Biochemist: The site on this target, a DUF1659 domain-containing protein from Thermosyntropha, is mostly strand, with greasy side chains interspersed among arginines and a glutamate. How does a nanobody cover the grease while accommodating the charges?

The target is: MAQSIPVQNDLVVLLENGTSTTGRPLTKRLSYKNVKLTASDDDVYAVAQGIIGLQEKNSLAVYKVSTVEITE

The starting nanobody is: DVQLVESGGGLVQAGGSLGLSCAASGTIDNVLYVGWYRQAPGKQREMVATSTRLGRTNYADSAKGRFTISRDNAKNTVYLQMNSLKPEDTAVYYCNYDKGLTPDEREDYWGQGTQVTVSS

Here is the predicted structure of the unmutated complex.
Amino acid sequence: MAQSIPVQNDLVVLLENGTSTTGRPLTKRLSYKNVKLTASDDDVYAVAQGIIGLQEKNSLAVYKVSTVEITE
Amino acid sequence: DVQLVESGGGLVQAGGSLGLSCAASGTIDNVLYVGWYRQAPGKQREMVATSTRLGRTNYADSAKGRFTISRDNAKNTVYLQMNSLKPEDTAVYYCNYDKGLTPDEREDYWGQGTQVTVSS
């Protein structure tokens, strides 16, 4: 039976980044690799809000991107 | 697969009001932006109003103070209230869902459009 083993978490913050010439909203991604696997979502989100507070651009989303290894 | 259906278009006299609706077959809480765009004959499609998933709105200069975008997540519906309409507002109006499934993926969904005609 396969098992999932967590190996890496990244914090990704997505920001508003103006509009294209046709009016489509543009986005900007900030990526912070190798977040502690044991960090809670509350703590990760709090750090993300701190980072967002230092940005001129407004936030759109906060992601935790998890990589897992699938093994036997 | 998200399907978008606009409604509420029609003929109205200058100075009048119309409310447009765009119903989605899927949830709209996970989209990055919802928006209304319009295209008049012989012109490029232009943004009229957008709203982020967090509720920040943006309006074209031609729409500010007259148009209001809103959403009802429970009904998976986005609205455009248009007041003080002018003949220059005559166009086909399209709703748009700009979906961010992951930080690296965005998908656009568009309705088929609803005609708004403002007579002088």
């Amino acid at each position: 039976m396969a098992q999932s083993i967590p190996v890496q978490n990244d914090l990704v913050v997505l920001l508003e980044n103006g509009t294209s010439t046709t009016g489509r909203p543009l986005t900007k991604r900030l990526s912070y690799k190798n977040v502690k696997l044991t960090a809670s979502d509350d703590d990760v989100y709090a750090v993300a809000q701190g980072i967002i507070g230092l940005q001129e651009k407004n936030s759109l989303a906060v992601y935790k991107v998890s990589t897992v290894e699938i093994t036997e | 697969d998200v399907q978008l259906v606009e409604s509420g278009g029609g003929l109205v006299q200058a100075g009048g009001s119309l409310g447009l609706s765009c119903a989605a077959s899927g949830t709209i809480d996970n989209v990055l932006y919802v928006g209304w765009y319009r295209q008049a004959p012989g012109k490029q499609r232009e943004m009229v109003a957008t709203s982020t998933r967090l509720g920040r709105t943006n309006y074209a200069d031609s729409a500010k103070g007259r148009f209001t975008i809103s959403r009802d997540n429970a009904k998976n519906t986005v609205y455009l209230q248009m007041n003080s309409l002018k003949p220059e507002d005559t166009a086909v109006y399209y709703c748009n869902y700009d979906k961010g499934l992951t930080p690296d993926e965005r998908e656009d969904y568009w309705g088929q459009g609803t005609q708004v005609t403002v007579s002088s």

Structural biologist: Every structure and effect here comes from prediction, so real binding may differ. Numbering is sequential along each chain, without an antibody scheme. Substituted residues are the binder's, and the partners they touch are the target's. We compare each variant with the reference, the best design so far.

Biochemist: First come Y33F, T52V, R53Y and R56N. Tyr33 in CDR1 rests on Pro25 and Leu60. In CDR2, Thr52 touches Glu16 and Leu60, Arg53 touches Leu60 and hydrogen-bonds to its backbone, and Arg56 pairs with Glu16 beside target Asn58. How is predicted binding affected?

Structural biologist: Very negatively, and the binder cannot be reliably placed. Removing hydroxyls and charges around Glu16 may be costly, but the substitutions can't be separated.

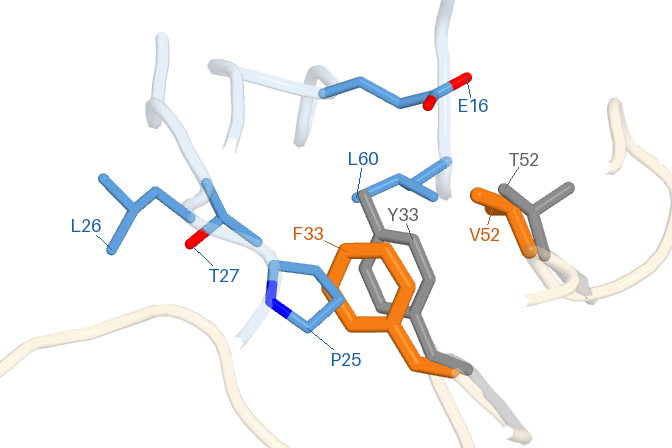
Y33F and T52V, laid onto the reference pose near Glu16, Pro25 and Leu60, with old side chains gray, new ones orange and target residues blue. Dashes in these pictures mark polar contacts in a single prediction; a bond that most other predictions lack is treated as absent in the text.

Biochemist: Asp104 in CDR3 forms a salt bridge with Arg29. Would D104Y be considered affinity-maturing?

Structural biologist: Yes, predicted affinity improves, and this becomes the reference. Tyr104 lies against Arg29. An arginine's flat head and aliphatic stem suit an aromatic ring, which probably buries more surface and is cheaper to desolvate than a carboxylate.

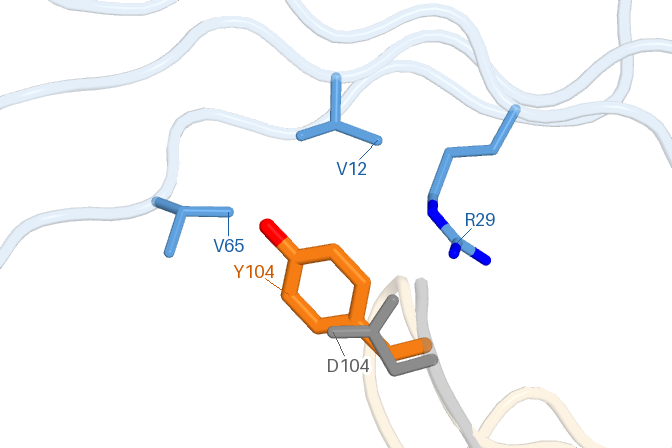
D104Y with target Val12, Arg29 and Val65.

Biochemist: Thr102 in CDR3 only grazes Tyr63. Would T102Q help or hurt?

Structural biologist: It is predicted to hurt. Gln102 finds no lasting partner. Binder Tyr33, Tyr37 and Arg53 gain contacts, but Pro103 leaves target Val12 and Tyr63, and Tyr104 leaves Arg29. The longer side chain may displace the loop.

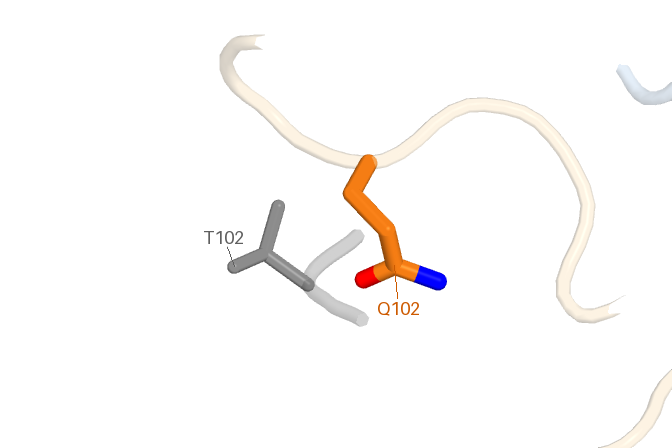
T102Q, with the old binder laid onto the new pose and no target residue close enough to draw.

Biochemist: Take L32S, R53Y, P103G and D108W together. Leu32 in CDR1 meets Leu14, Arg53 bonds to Leu60's backbone, Pro103 covers Val12, Tyr63 and Val65, and Asp108 in CDR3 pairs with Arg24. What happens to binding?

Structural biologist: It is predicted to fall sharply, with no dependable docking. Serine and glycine offer little nonpolar surface, and tryptophan cannot keep the ion pair; any of these might contribute.

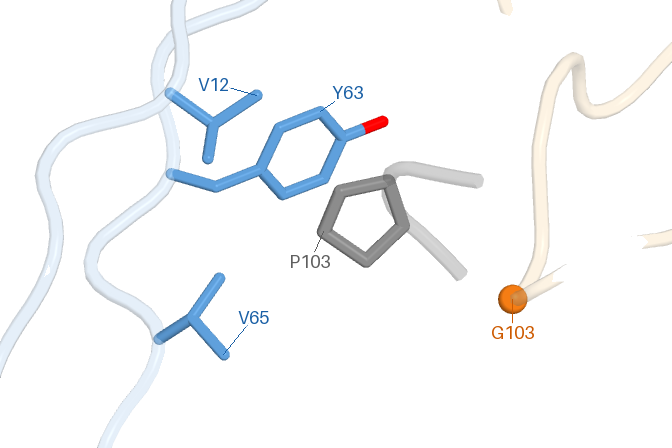
P103G, laid onto the reference pose near Val12, Tyr63 and Val65.

Biochemist: Does Y33S alone, replacing the ring on Pro25 and Leu60, mature affinity?

Structural biologist: No, it severely erodes predicted affinity, and the binding mode becomes uncertain. Serine keeps a hydroxyl but has little reach, so the ring probably fills an important space between those nonpolar residues.

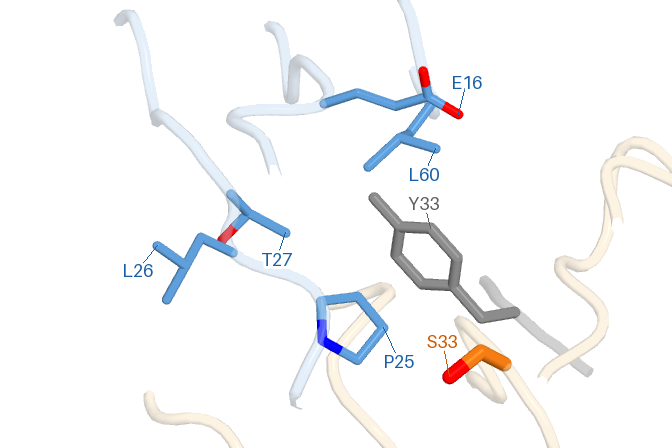
Y33S with target Glu16, Pro25 and Leu60.

Biochemist: Next are T50D, L54P, R56L and R106G. In CDR2, Thr50 brushes Pro25, Leu54 brushes Ser59, and Arg56 meets Glu16 and target Asn58. Arg106 in CDR3 touches Thr27 and bonds to Pro25's backbone, close to the like-charged Arg24. Help or hurt?

Structural biologist: Hurt, badly, in the prediction, and no convincing complex emerges. Any relief of repulsion may be outweighed by losing the arginines' polar bonds or by proline and glycine reshaping the loops.

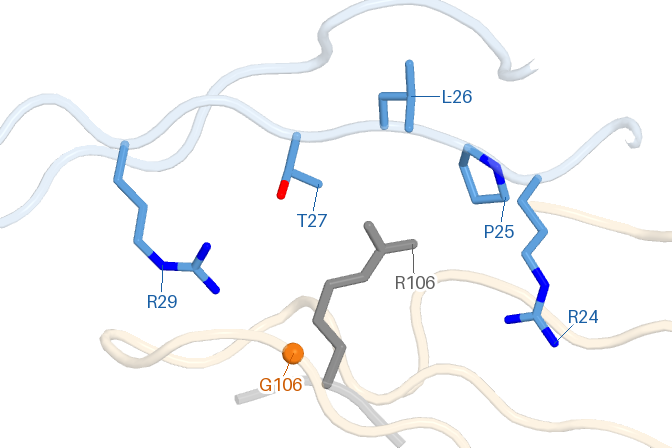
R106G with target Arg24, Pro25 and Thr27.

Biochemist: How do Y33G, L54D, Y104S and D108E affect binding? They replace the contacts with Pro25 and Leu60, Ser59, Arg29, and Arg24, respectively.

Structural biologist: The predicted effect is strongly negative, with no settled arrangement. Stripping both tyrosine rings is a plausible cause, so we learn little about the milder aspartate-to-glutamate exchange.

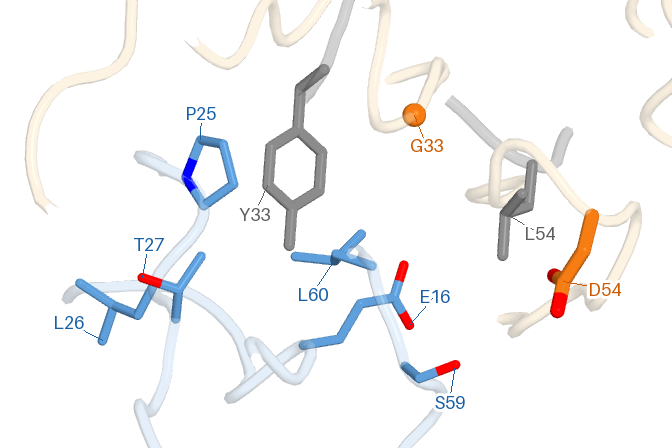
Y33G and L54D with target Pro25, Ser59 and Leu60.

Biochemist: Would Y33W, R53V, T102V and D108I mature affinity? The old residues meet Pro25 and Leu60, Leu60's backbone, Tyr63 faintly, and Arg24, respectively.

Structural biologist: No, predicted affinity drops steeply. Trp33 keeps the old partners and adds Thr27, Val102 meets Tyr63, and Ile108 lies against Arg24. But Val53 hardly reaches Leu60, and Pro103 loses Tyr63. The added grease may not repay the lost hydrogen bond and salt bridge.

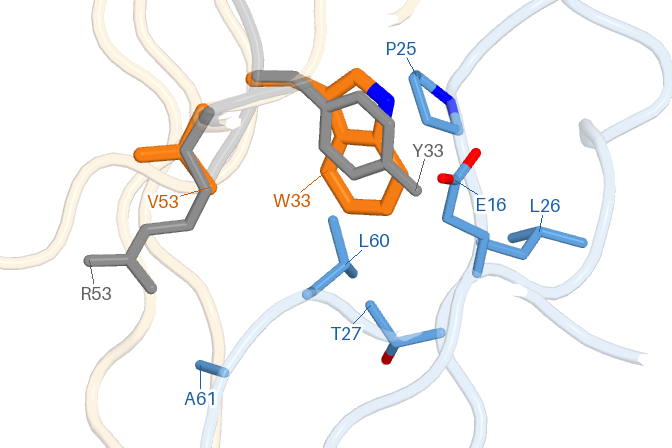
Y33W and R53V with target Pro25, Thr27 and Leu60.

Biochemist: Thr52 sits against Glu16 and Leu60. Would T52L help the interaction or hurt it?

Structural biologist: It is expected to hurt greatly. Leu52 keeps both partners and binder Leu32 gains Leu60, while framework Met47 loses target Gly23. Those changes hardly explain so large a drop; perhaps a bulkier, purely nonpolar group sits poorly beside the carboxylate.

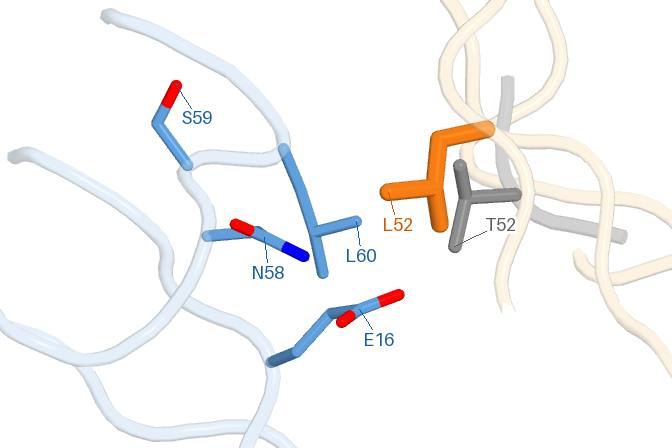
T52L with target Glu16 and Leu60.

Biochemist: Back to Thr102 and its slight touch on Tyr63. How does T102I affect binding?

Structural biologist: Very negatively, by prediction. Ile102 reaches Tyr63 and Val65, binder Asn30 hydrogen-bonds to Tyr63, and Pro103's backbone bonds to Arg29. Yet Pro103 loses Tyr63, as it does with glutamine or valine at 102. A larger or greasier neighbour may unseat the proline, despite the new contacts.

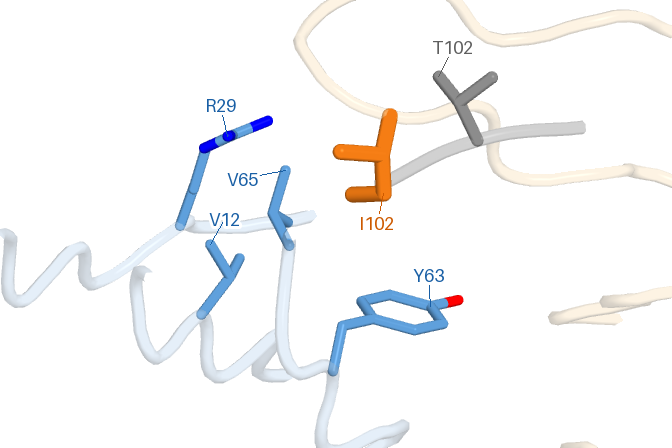
T102I with target Val12, Arg29, Tyr63 and Val65.

Biochemist: Consider L32Y, N58T, P103W and R106L. Leu32 touches Leu14, the binder's own Asn58 skims Thr19, Pro103 covers Val12, Tyr63 and Val65, and Arg106 meets Pro25 and Thr27 near Arg24. Is that affinity-maturing?

Structural biologist: No, predicted affinity is much lower, and the docking is unreliable. Large rings may overfill the spaces at 32 and 103, although no substitution is isolated.

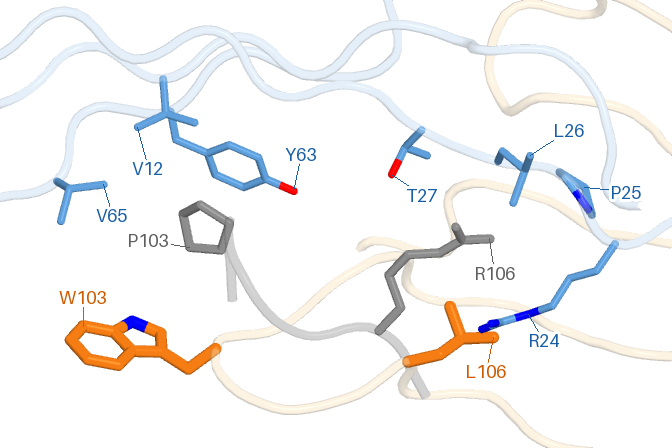
P103W and R106L, laid onto the reference pose near Val12, Pro25, Thr27 and Tyr63.

Biochemist: T52I keeps the branched shape of the threonine beside Glu16 and Leu60. Does it help or hurt?

Structural biologist: It hurts markedly in the prediction, leaving no trustworthy placement. Together with leucine, it suggests that this spot needs polarity, compactness or both.

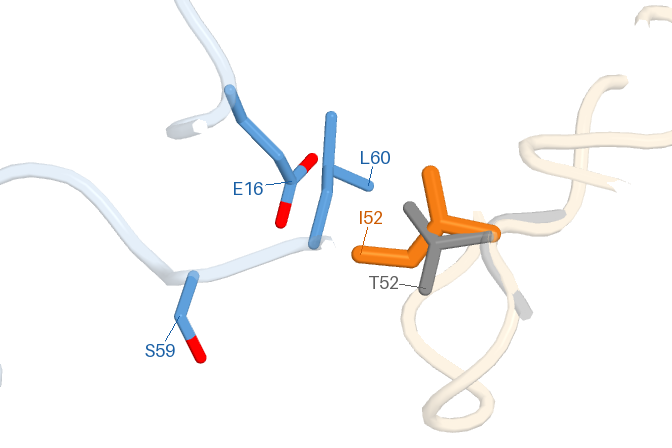
T52I, laid onto the reference pose near Glu16, Ser59 and Leu60.

Biochemist: What does P103K do to binding, given the proline's seat on Val12, Tyr63 and Val65?

Structural biologist: It weakens predicted binding. Lys103 holds no consistent contact, Tyr104 loses Arg29, and Arg106 loses Thr27, although binder Tyr37 and Arg53 gain some packing. A flexible cation probably suits this nonpolar patch poorly, and the loop may miss proline's stiffness.

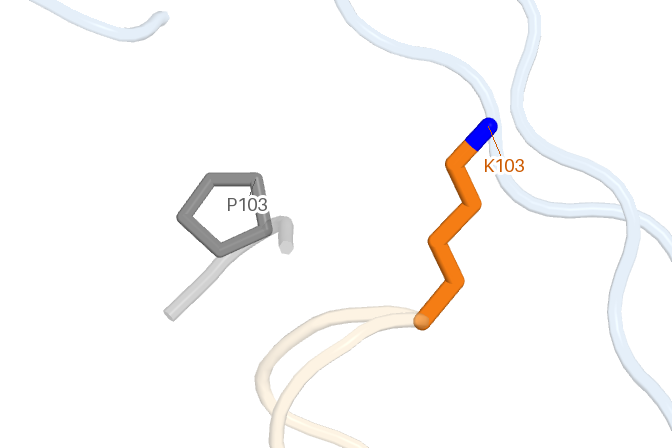
P103K, with the old binder laid onto the new pose and no target residue within drawing range.

Biochemist: Leu32 leans on Leu14. Would L32F count as affinity-maturing?

Structural biologist: No, expected affinity erodes substantially. Phe32 still meets Leu14, but binder Thr52 loses Glu16. The ring may nudge the neighbouring loops, though the contacts explain the size of the loss poorly.

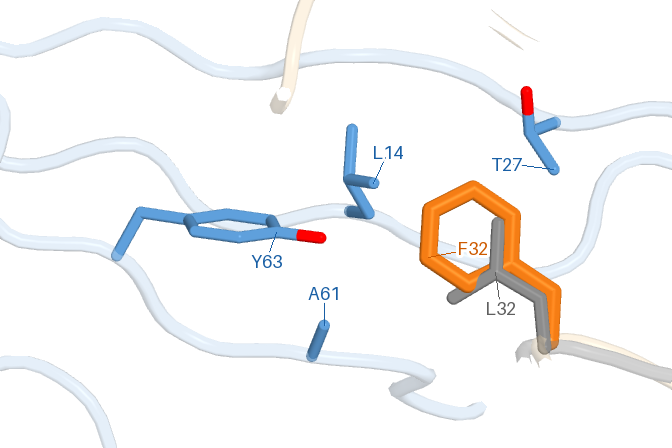
L32F with target Leu14, Thr27, Ala61 and Tyr63.

Biochemist: Leu54 makes only glancing contact with Ser59. Would L54F help or hurt?

Structural biologist: It is predicted to help, so it joins Tyr104 in the reference. Phe54 settles against Leu60. The ring probably reaches nonpolar surface that leucine leaves uncovered.

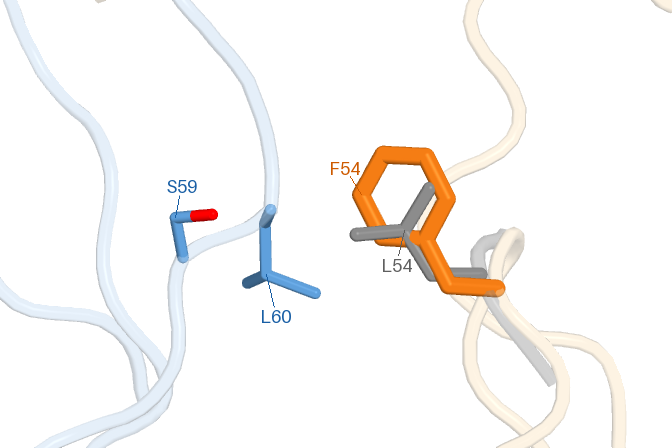
L54F with target Ser59 and Leu60.

Biochemist: Now take Y33V, F54L, R106N and D108Y. Tyr33 covers Pro25 and Leu60, Phe54 also meets Leu60, Arg106 engages Pro25 and Thr27, and Asp108 pairs with Arg24. How is binding affected?

Structural biologist: Predicted binding is far poorer, with no clear pose. This undoes the Phe54 gain and removes the seemingly important Tyr33 ring, so the CDR3 substitutions can't be judged separately.

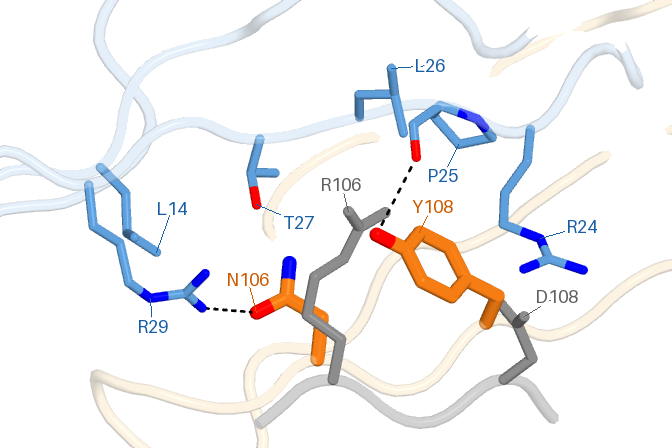
R106N and D108Y with target Arg24, Pro25, Thr27 and Arg29.

Biochemist: Would R56Y, P103F, Y104Q and D108K mature affinity? Arg56 meets Glu16 and target Asn58, Pro103 meets Val12 and Tyr63, Tyr104 meets Arg29, and Asp108 meets Arg24.

Structural biologist: No, computed affinity declines heavily, and the complex is ill-defined. Both salt bridges are forfeited and lysine would bring a positive charge near Arg24, plausible costs alongside the loss of proline and tyrosine.

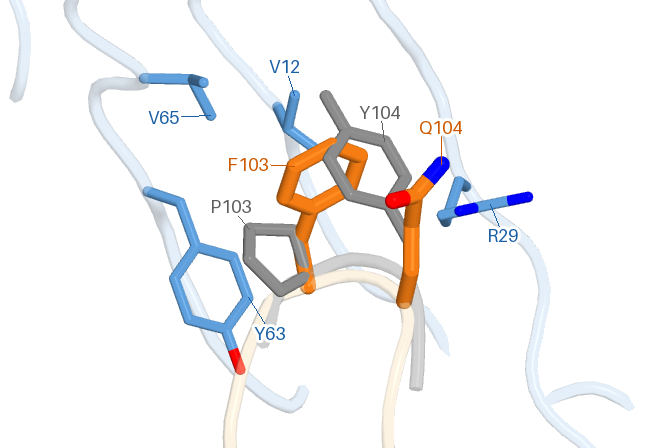
P103F and Y104Q with target Val12, Arg29, Tyr63 and Val65.

Biochemist: What about T52N, D98I, K99V and T102S? Thr52 touches Glu16 and Leu60. In CDR3, Asp98 pairs with Arg24, Lys99 has no regular partner, and Thr102 grazes Tyr63. Help or hurt?

Structural biologist: Help, by prediction, and all are carried forward. Asn52 hydrogen-bonds to Glu16 while keeping Leu60, and Ile98 lies against Arg24 and Pro25. Val99 remains unengaged, and Ser102 still just brushes Tyr63. Binder Tyr33 now touches and hydrogen-bonds to Glu16, and Pro103 gains Val65, while Arg106 loses its Pro25 bond and its packing against Thr27. Better bonding to the glutamate and more nonpolar cover may both contribute, but no single substitution can take the credit.

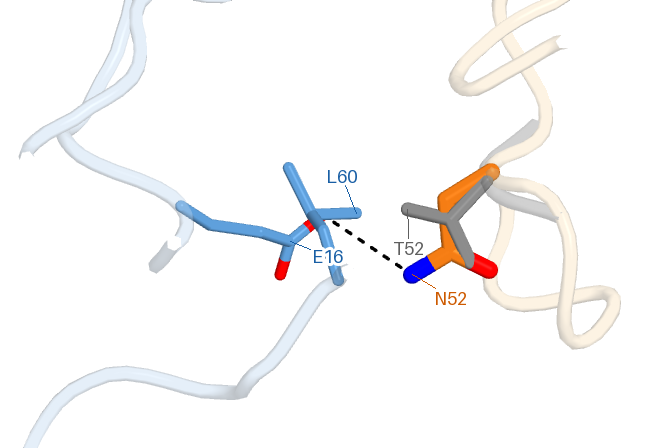
T52N with target Glu16 and Leu60.

Biochemist: Which design is best overall?

Structural biologist: That last variant, carrying T52N, L54F, D98I, K99V, T102S and D104Y. It is predicted to bind far better than the start, with a confidently modelled interface.

Its sequence is: DVQLVESGGGLVQAGGSLGLSCAASGTIDNVLYVGWYRQAPGKQREMVATSNRFGRTNYADSAKGRFTISRDNAKNTVYLQMNSLKPEDTAVYYCNYIVGLSPYEREDYWGQGTQVTVSS

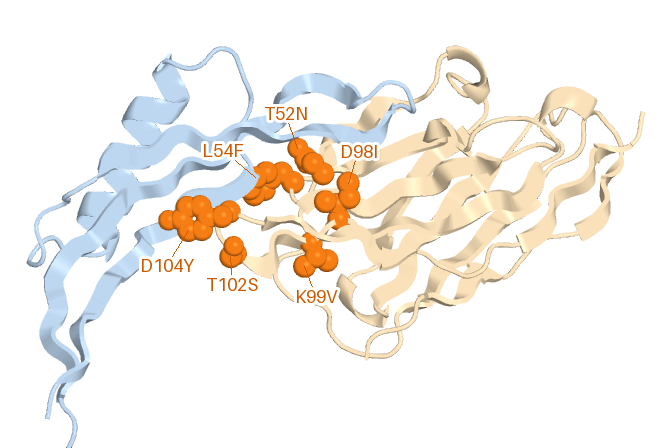
The whole final complex, with the target pale blue, the binder pale orange and side chains that differ from the start as orange spheres.

Biochemist: So what does this target want from a binder?

Structural biologist: The predictions favor aromatic cover over Pro25 and Leu60, supplied by binder Tyr33 and Phe54, with Arg53 bonding to Leu60's backbone. Beside Glu16, they favor a compact polar residue at 52. Leu14 suits leucine at 32, and the patch of Val12, Tyr63 and Val65 suits proline at 103 with a small polar neighbour at 102.

The target's arginines accept more than opposite charge. Arg29 favors tyrosine over aspartate at 104, while Arg24 takes packing from Ile98 and framework Tyr37 alongside a salt bridge from Asp108. That aspartate changes only in combinations, so its own worth is uncertain.

The predictions disfavor shrinking Tyr33, putting leucine or isoleucine at 52, enlarging 32 or 102, and placing lysine at 103. Extra contacts seem to be a poor bargain when they unseat a neighbour.